# Editing a minibinder against a bacterial deaminase-reductase domain protein

A tyrosine on one of the target's helices stood out in this site, offering both an aromatic face and a polar hydroxyl. Around it lay strands, helices and loops bearing hydrophobic and charged residues. The target was a bifunctional deaminase-reductase C-terminal domain-containing protein from Bacteroidota, and the design was a 67-residue minibinder.

Target sequence: MAERKLILYVSMSLDGYLATEDDDLSWLDIVERDGEDYGYARVMDGVDTYLVGRRTYEKVLDMVGHLPQAEKMECYVITRQELLPEKNIIFYNDDIEHLIQELKGEEGKNIICDGGAEIVQLLMRHGLIDEYIISIIPTLLGNGKRLFKGEVMPQDVALIDTTTFESGLVQLHYIKVEGAL

Starting binder: SIEEEIRRVYEAAREKESPEDTVKTLLKRFRGRASEIRAFLKRNDPELFRVLKRMELYMALQGIFFR

In silico complex, binder last:
Amino acid sequence: MAERKLILYVSMSLDGYLATEDDDLSWLDIVERDGEDYGYARVMDGVDTYLVGRRTYEKVLDMVGHLPQAEKMECYVITRQELLPEKNIIFYNDDIEHLIQELKGEEGKNIICDGGAEIVQLLMRHGLIDEYIISIIPTLLGNGKRLFKGEVMPQDVALIDTTTFESGLVQLHYIKVEGAL
Amino acid sequence: SIEEEIRRVYEAAREKESPEDTVKTLLKRFRGRASEIRAFLKRNDPELFRVLKRMELYMALQGIFFR
């Protein structure tokens, strides 16, 4: 059984932003192509656990009315609030490093995280992300919410794949280099 | 049938809610049935089908997918 991996799967503008300051996502429209999911379904076939920050969770609720991943897998919403669990949703308000280490020590498929930026920074501060699948959107936002915030543990990554799409989206797949630090 | 239930909720919501809110209502009411909702909207309401596709794009690129 392969060791469970924590996968960051997310998009950013060419200049490094995941969203505008007001969380508008319409800048993603330039890469809309009929029938194209940019490999998401295949990545999800290898995953049984979803990790998300509270703000992103709330955005999904506002957009969709529920958390779709909870219909298919266990979901951890990282929050400081003590909330009652829901079907397949655990509101986790404790040490995220402990949570991830526990999950990686269990039998199962991989763990996926899509952000937001605060959770990404937290995971990177502890060196917890094993794989980075980053979709670069062919636009310069100029400002907004950065995907990668400073003050994280430095680490090298190794490129294992690059996919270019007709839309101009470039998807990068990096893995963490063990022992590089 | 699930299609008949989808149609009834759709017809009630479409008259009273925005396109985005109508798609949200369908997705919330029929959790786990995104493929049936997609097929229904593709056949019956191209405007809402376009709204759904845009929501799916945003979620796929933000790591959220409900196919």

All structures and effects on binding described here came from computational prediction, not from laboratory tests. Each step edited the baseline, meaning the best binder so far, and was compared with it.

## 1. p.Phe65Glu

Applied to the starting design, p.Phe65Glu yielded a far tighter predicted binder. Phe65, in the binder's terminal loop, had made no lasting contact. The glutamate rested against target Tyr40, hydrogen-bonded to it through the backbone, and formed a salt bridge with target Lys72. The pose also shifted, and binder Lys24 gained a salt bridge with target Asp62. The benefit may have come from seating the loop and repositioning the binder. This variant became the baseline.

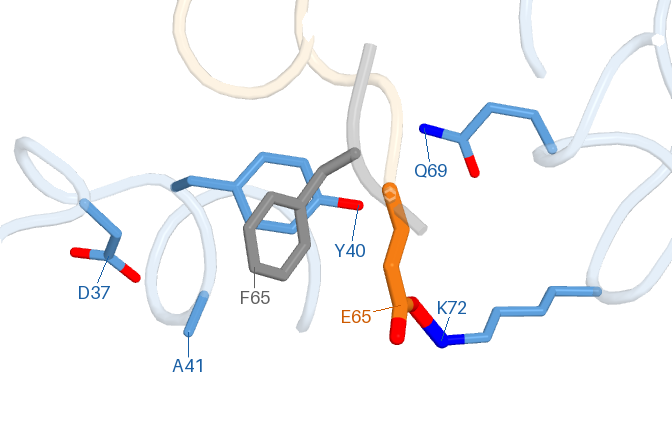
The p.Phe65Glu edit, with the old side chain gray, the new one orange, and target residues including Tyr40 and Lys72 blue. Throughout, dashed lines are the polar contacts of just the one model drawn; only those that persist from model to model count as bonds in the text.

## 2. p.Met59Lys, p.Gln62His and p.Arg67Tyr

Consider p.Met59Lys, p.Gln62His and p.Arg67Tyr, which together hardly changed predicted binding. In binder helix 4, residue 59 left target Val60, Met63, Val64 and Pro68 for Tyr40, while residue 62 moved its hydrogen bond from the backbone of target Asp114 to Ser11. The terminal tyrosine removed a positive charge near target Lys72. Gains and losses may have cancelled, and the baseline stood.

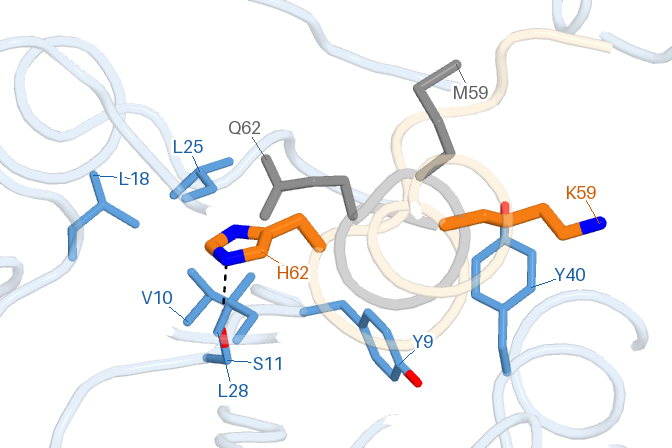
The p.Gln62His and p.Met59Lys edits, with target Tyr9, Ser11 and Tyr40.

## 3. p.Arg54Gln, p.Glu65Ile and p.Phe66Gln

The variant carrying p.Arg54Gln, p.Glu65Ile and p.Phe66Gln was predicted to be far less able to bind. In the baseline, Arg54 of helix 4 had paired with target Asp29, while the loop's Glu65 and Phe66 had engaged target Tyr40, Lys72 and Val64. The variant could not be placed reliably, so neither a new contact nor a single edit could be blamed. It was dropped.

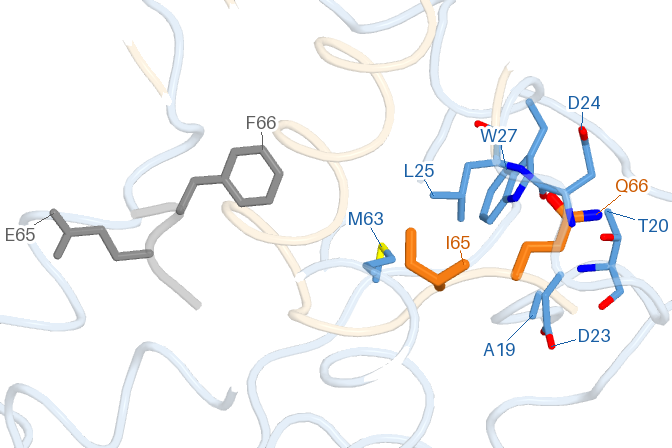
The p.Glu65Ile and p.Phe66Gln edits overlaid on the earlier pose, with target Asp23, Leu25, Trp27 and Met63.

## 4. p.Phe66Ile

With p.Phe66Ile, modelled binding appeared unaffected. Both side chains lay against target Val64, suggesting that this loop contact did not require an aromatic ring. The baseline kept Phe66.

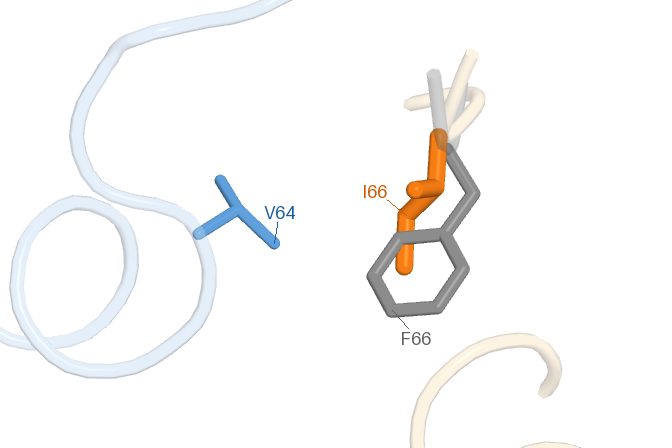
The p.Phe66Ile edit beside target Val64.

## 5. p.Leu57Met

The p.Leu57Met edit yielded a looser binder in the prediction. Leu57, on binder helix 4, had nestled among target Leu28, Val31, Glu32 and Tyr38, whereas methionine touched only Val31 and Glu32. Branched leucine probably filled this patch better than a flexible, unbranched chain, and it was retained.

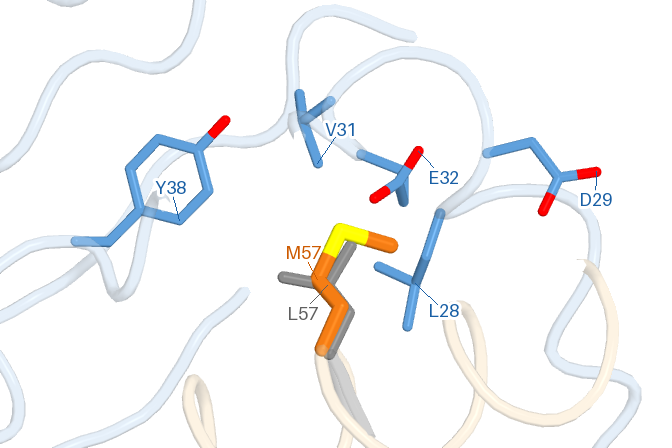
The p.Leu57Met edit among target Leu28, Val31, Glu32 and Tyr38.

## 6. p.Lys53Ile

Next came p.Lys53Ile, which hurt predicted binding. From binder helix 4, Lys53 had formed salt bridges with Glu32 and Asp34 in a target loop. Isoleucine still touched Glu32 but could pair with neither acid, which likely explained the decline. The edit was discarded.

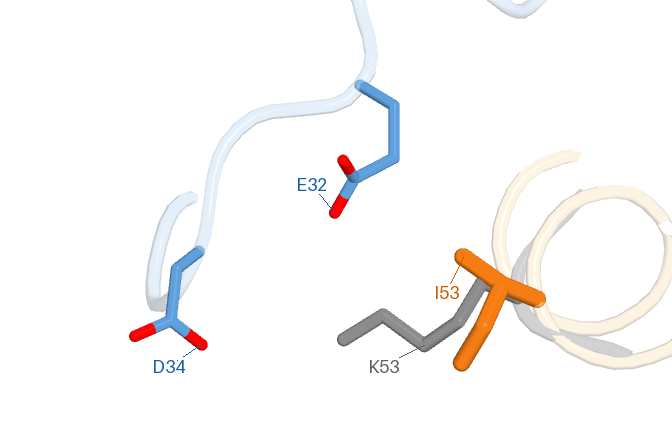
The p.Lys53Ile edit near target Glu32 and Asp34.

## 7. p.Lys53Arg

The p.Lys53Arg variant was expected to bind about as well as the baseline. Arginine preserved the salt bridge to target Glu32, though not the one to Asp34. Read alongside step 6, this suggested that a positive partner for Glu32 was enough. Lys53 stayed.

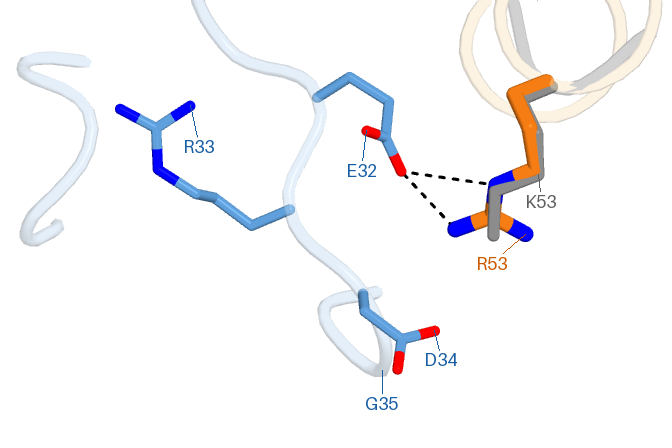
The p.Lys53Arg edit with target Glu32, Arg33 and Asp34.

## 8. p.Arg67Lys

In the presence of p.Arg67Lys, computed binding looked unchanged. The binder's terminal arginine had sat near the like charge of target Lys72, and the lysine found no stable partner. Any repulsion there had apparently cost little, and the edit was not kept.

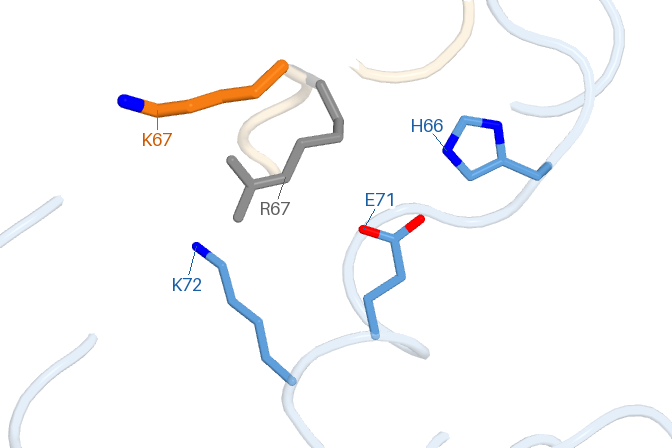
The p.Arg67Lys edit with target His66, Glu71 and Lys72.

## 9. p.Ala60Leu

Introducing p.Ala60Leu gave a tighter predicted binder. Ala60, on binder helix 4, had only grazed target Tyr9 and Tyr40, while leucine packed against Asp37 and Tyr40. The larger side chain plausibly buried surface that a methyl group could not reach. Leu60 joined the baseline.

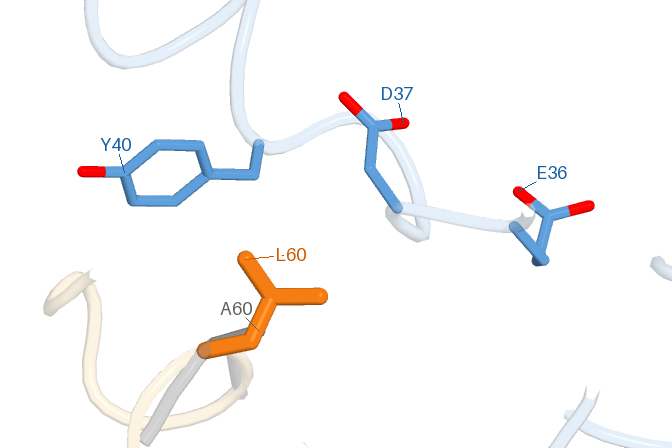
The p.Ala60Leu edit near target Glu36, Asp37 and Tyr40.

## 10. p.Glu65Leu

Take p.Glu65Leu, which made no real difference to predicted binding. Leucine gave up the salt bridge to target Lys72 but lay against both Lys72 and Tyr40, with a backbone hydrogen bond to the latter. The gain in step 1 therefore seemed not to depend on negative charge. The baseline retained Glu65.

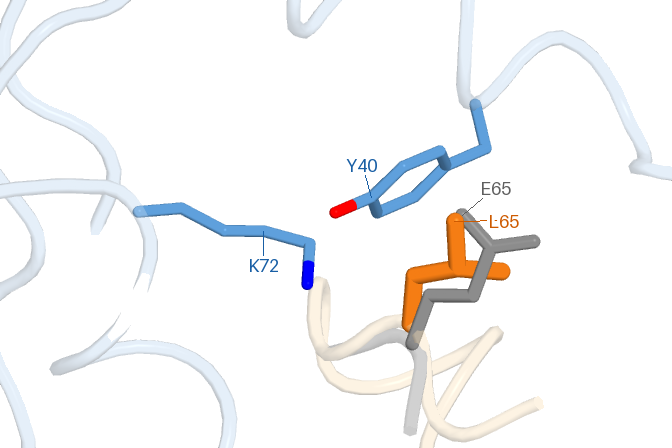
The p.Glu65Leu edit with target Tyr40 and Lys72.

## 11. p.Arg54Gln, p.Met55Ile and p.Leu61Phe

Together, p.Arg54Gln, p.Met55Ile and p.Leu61Phe, all in helix 4, were predicted to leave the design better able to bind. Binder Leu61 had touched target Ser11 and Tyr38, and phenylalanine also reached Leu28, Val31, Ser135 and Leu169. Binder Gln54 replaced a salt bridge to target Asp29 with a hydrogen bond, while binder Arg50 took over the charge pairing. Residue 55 of the binder remained peripheral.

Better filling of a largely hydrophobic pocket was a plausible explanation, although no variant tested the phenylalanine alone. All three edits were carried forward.

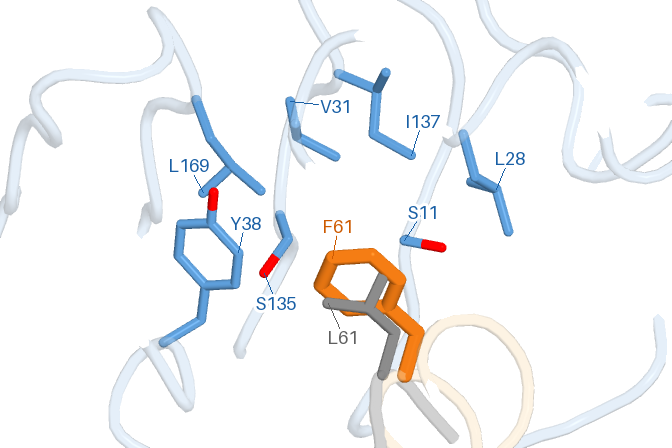
The p.Leu61Phe edit among target Ser11, Leu28, Val31, Tyr38, Ser135 and Leu169.

## 12. p.Gln62His

With p.Gln62His, binding appeared much the same in the model. At the end of binder helix 4, histidine kept the backbone hydrogen bond to target Tyr50, and added contact with Thr56 and a hydrogen bond to Asp114. The contacts did not explain why these additions brought no gain. Gln62 remained.

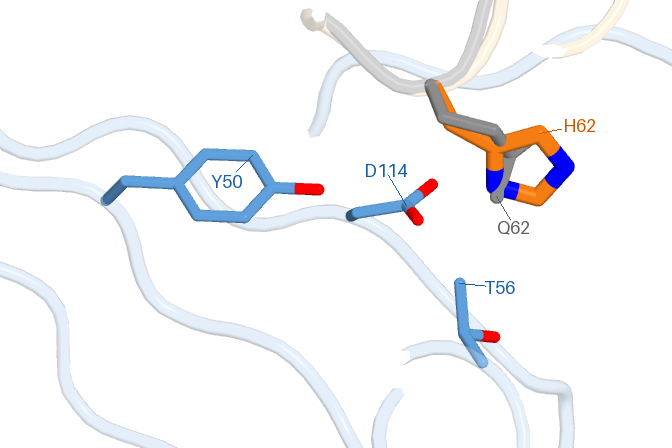
The p.Gln62His edit near target Tyr50, Thr56 and Asp114.

## 13. p.Phe61Tyr, p.Ile64Val and p.Glu65Arg

Combining p.Phe61Tyr, p.Ile64Val and p.Glu65Arg yielded a far looser predicted binder. The edits added a hydroxyl to the pocket-filling ring, shortened a loop residue that had covered target Tyr50, Val60 and Pro68, and reversed a charge beside target Tyr40. No trustworthy pose emerged, so the cause remained unresolved. The baseline was unchanged.

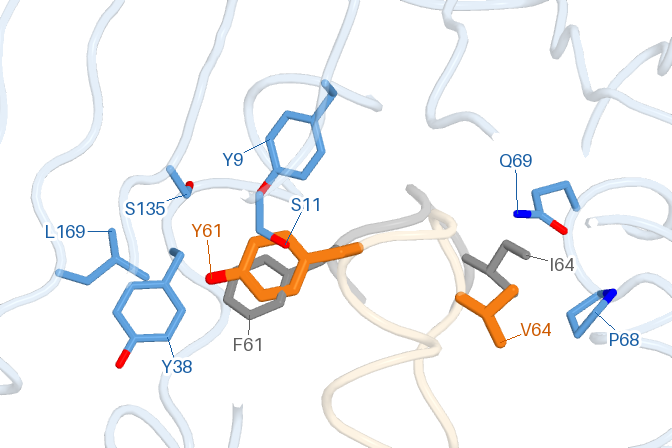
The p.Phe61Tyr and p.Ile64Val edits, with target Ser11, Tyr38, Pro68 and Ser135.

## 14. p.Gln54Arg, p.Gln62Lys and p.Glu65Lys

Now consider p.Gln54Arg, p.Gln62Lys and p.Glu65Lys, which left predicted binding about where it was. Binder Arg54 regained its salt bridge to target Asp29 as binder Arg50 lost its own, perhaps an even exchange. The new Lys62 paired with target Asp114, and the new Lys65 kept the packing and backbone hydrogen bond with target Tyr40. These positions tolerated positive charge, at least jointly, but the edits were not adopted.

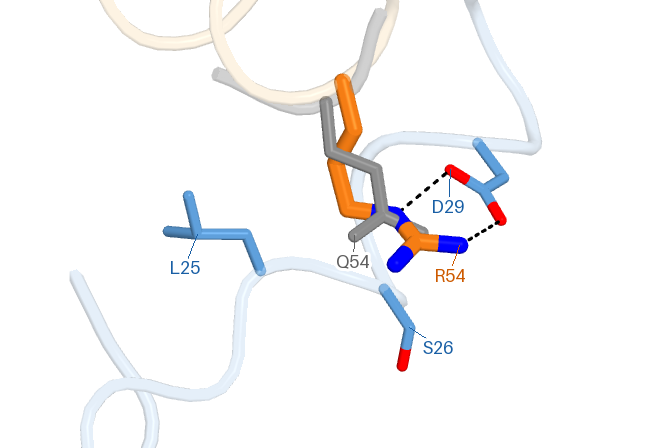
The p.Gln54Arg edit beside target Leu25, Ser26 and Asp29.

## 15. p.Gln54Tyr, p.Gly63Val and p.Glu65Asp

The variant with p.Gln54Tyr, p.Gly63Val and p.Glu65Asp was computed to be much less able to bind. Tyrosine lost the hydrogen bond to target Asp29, and binder loop residues 63 and 65 both lost their backbone hydrogen bonds to target Tyr40. Valine gained packing against target Tyr9, Tyr40, Met44, Tyr50 and Ile112, yet binder Phe61 lost touch with target Leu28 and Val31. A branched residue replacing glycine may have distorted the loop, though its effect was not isolated. None of the edits was kept.

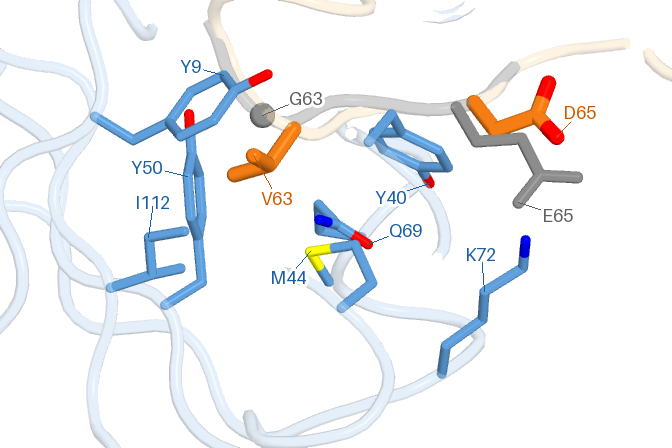
The p.Gly63Val and p.Glu65Asp edits, with target Tyr40, Met44, Tyr50 and Gln69.

## 16. p.Tyr58Phe

In the presence of p.Tyr58Phe, predicted binding seemed unaltered. The ring, on binder helix 4, still met target Leu25 and Met63 but no longer touched Lys59. The hydroxyl appeared dispensable, and the baseline kept Tyr58.

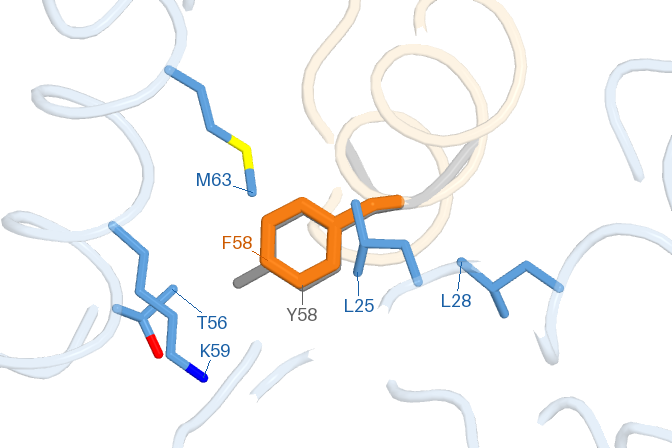
The p.Tyr58Phe edit with target Leu25, Lys59 and Met63.

## 17. p.Lys24Leu, p.Phe61Tyr and p.Glu65Asp

Applied together, p.Lys24Leu, p.Phe61Tyr and p.Glu65Asp gave a much looser binder in the model. Leucine, on binder helix 2, forfeited the salt bridge to target Asp62. Tyrosine hydrogen-bonded to target Ser135 but left Leu28, Val31, Tyr38 and Leu169, and binder Leu57 also lost much of its packing. Aspartate kept its hold on target Tyr40. The hydroxyl may have drawn the ring away from its hydrophobic partners, which would also fit step 13, but other edits were present both times. The variant was set aside.

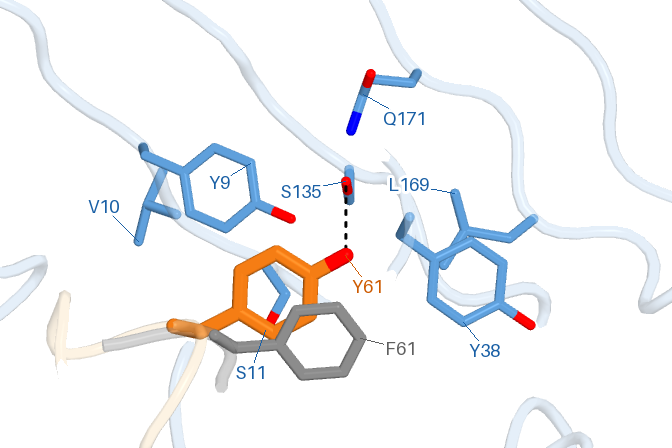
The p.Phe61Tyr edit with target Tyr9, Val10, Ser11 and Ser135.

## The final design

The best design was the one from step 11, carrying p.Arg54Gln, p.Met55Ile, p.Ala60Leu, p.Leu61Phe and p.Phe65Glu. It was predicted to bind far better than the start, with a confidently modelled interface.

Final binder: SIEEEIRRVYEAAREKESPEDTVKTLLKRFRGRASEIRAFLKRNDPELFRVLKQIELYMLFQGIEFR

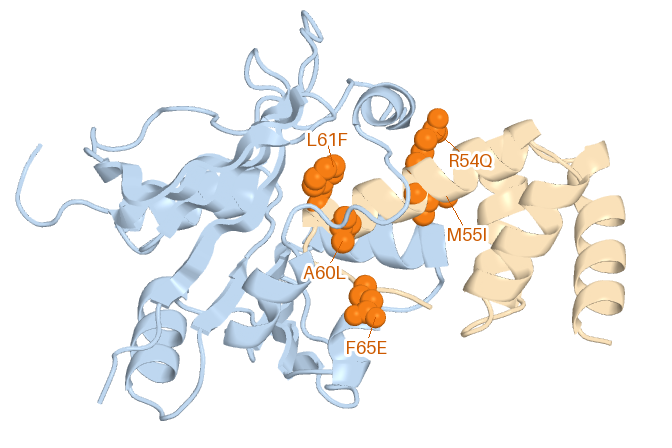
The whole final complex, with the target pale blue, the binder pale orange, and side chains that differ from the start as orange spheres.

## What this target wanted from a binder

The predictions favored a hydrophobic face on binder helix 4: leucine at 57 against target Leu28 and Tyr38, leucine at 60 against target Tyr40, and probably phenylalanine at 61, reaching toward target Leu169. Either tyrosine or phenylalanine served at 58. Beside this face, they favored lysine or arginine at 53, opposite target Glu32. Binder Lys24 and Arg50 also paired with target acids, although neither was tested alone.

In the binder's terminal loop, the predictions favored lying close against target Tyr40, with glycine at 63 and a residue at 65 that held this contact, seemingly regardless of charge. Binder positions 62, 66 and 67 accepted some substitution.

The predictions argued against methionine at 57, isoleucine at 53, and a return to alanine at 60 or phenylalanine at 65. Tyrosine at 61, valine at 63 and aspartate at 65 also warranted caution, though they appeared only alongside other edits.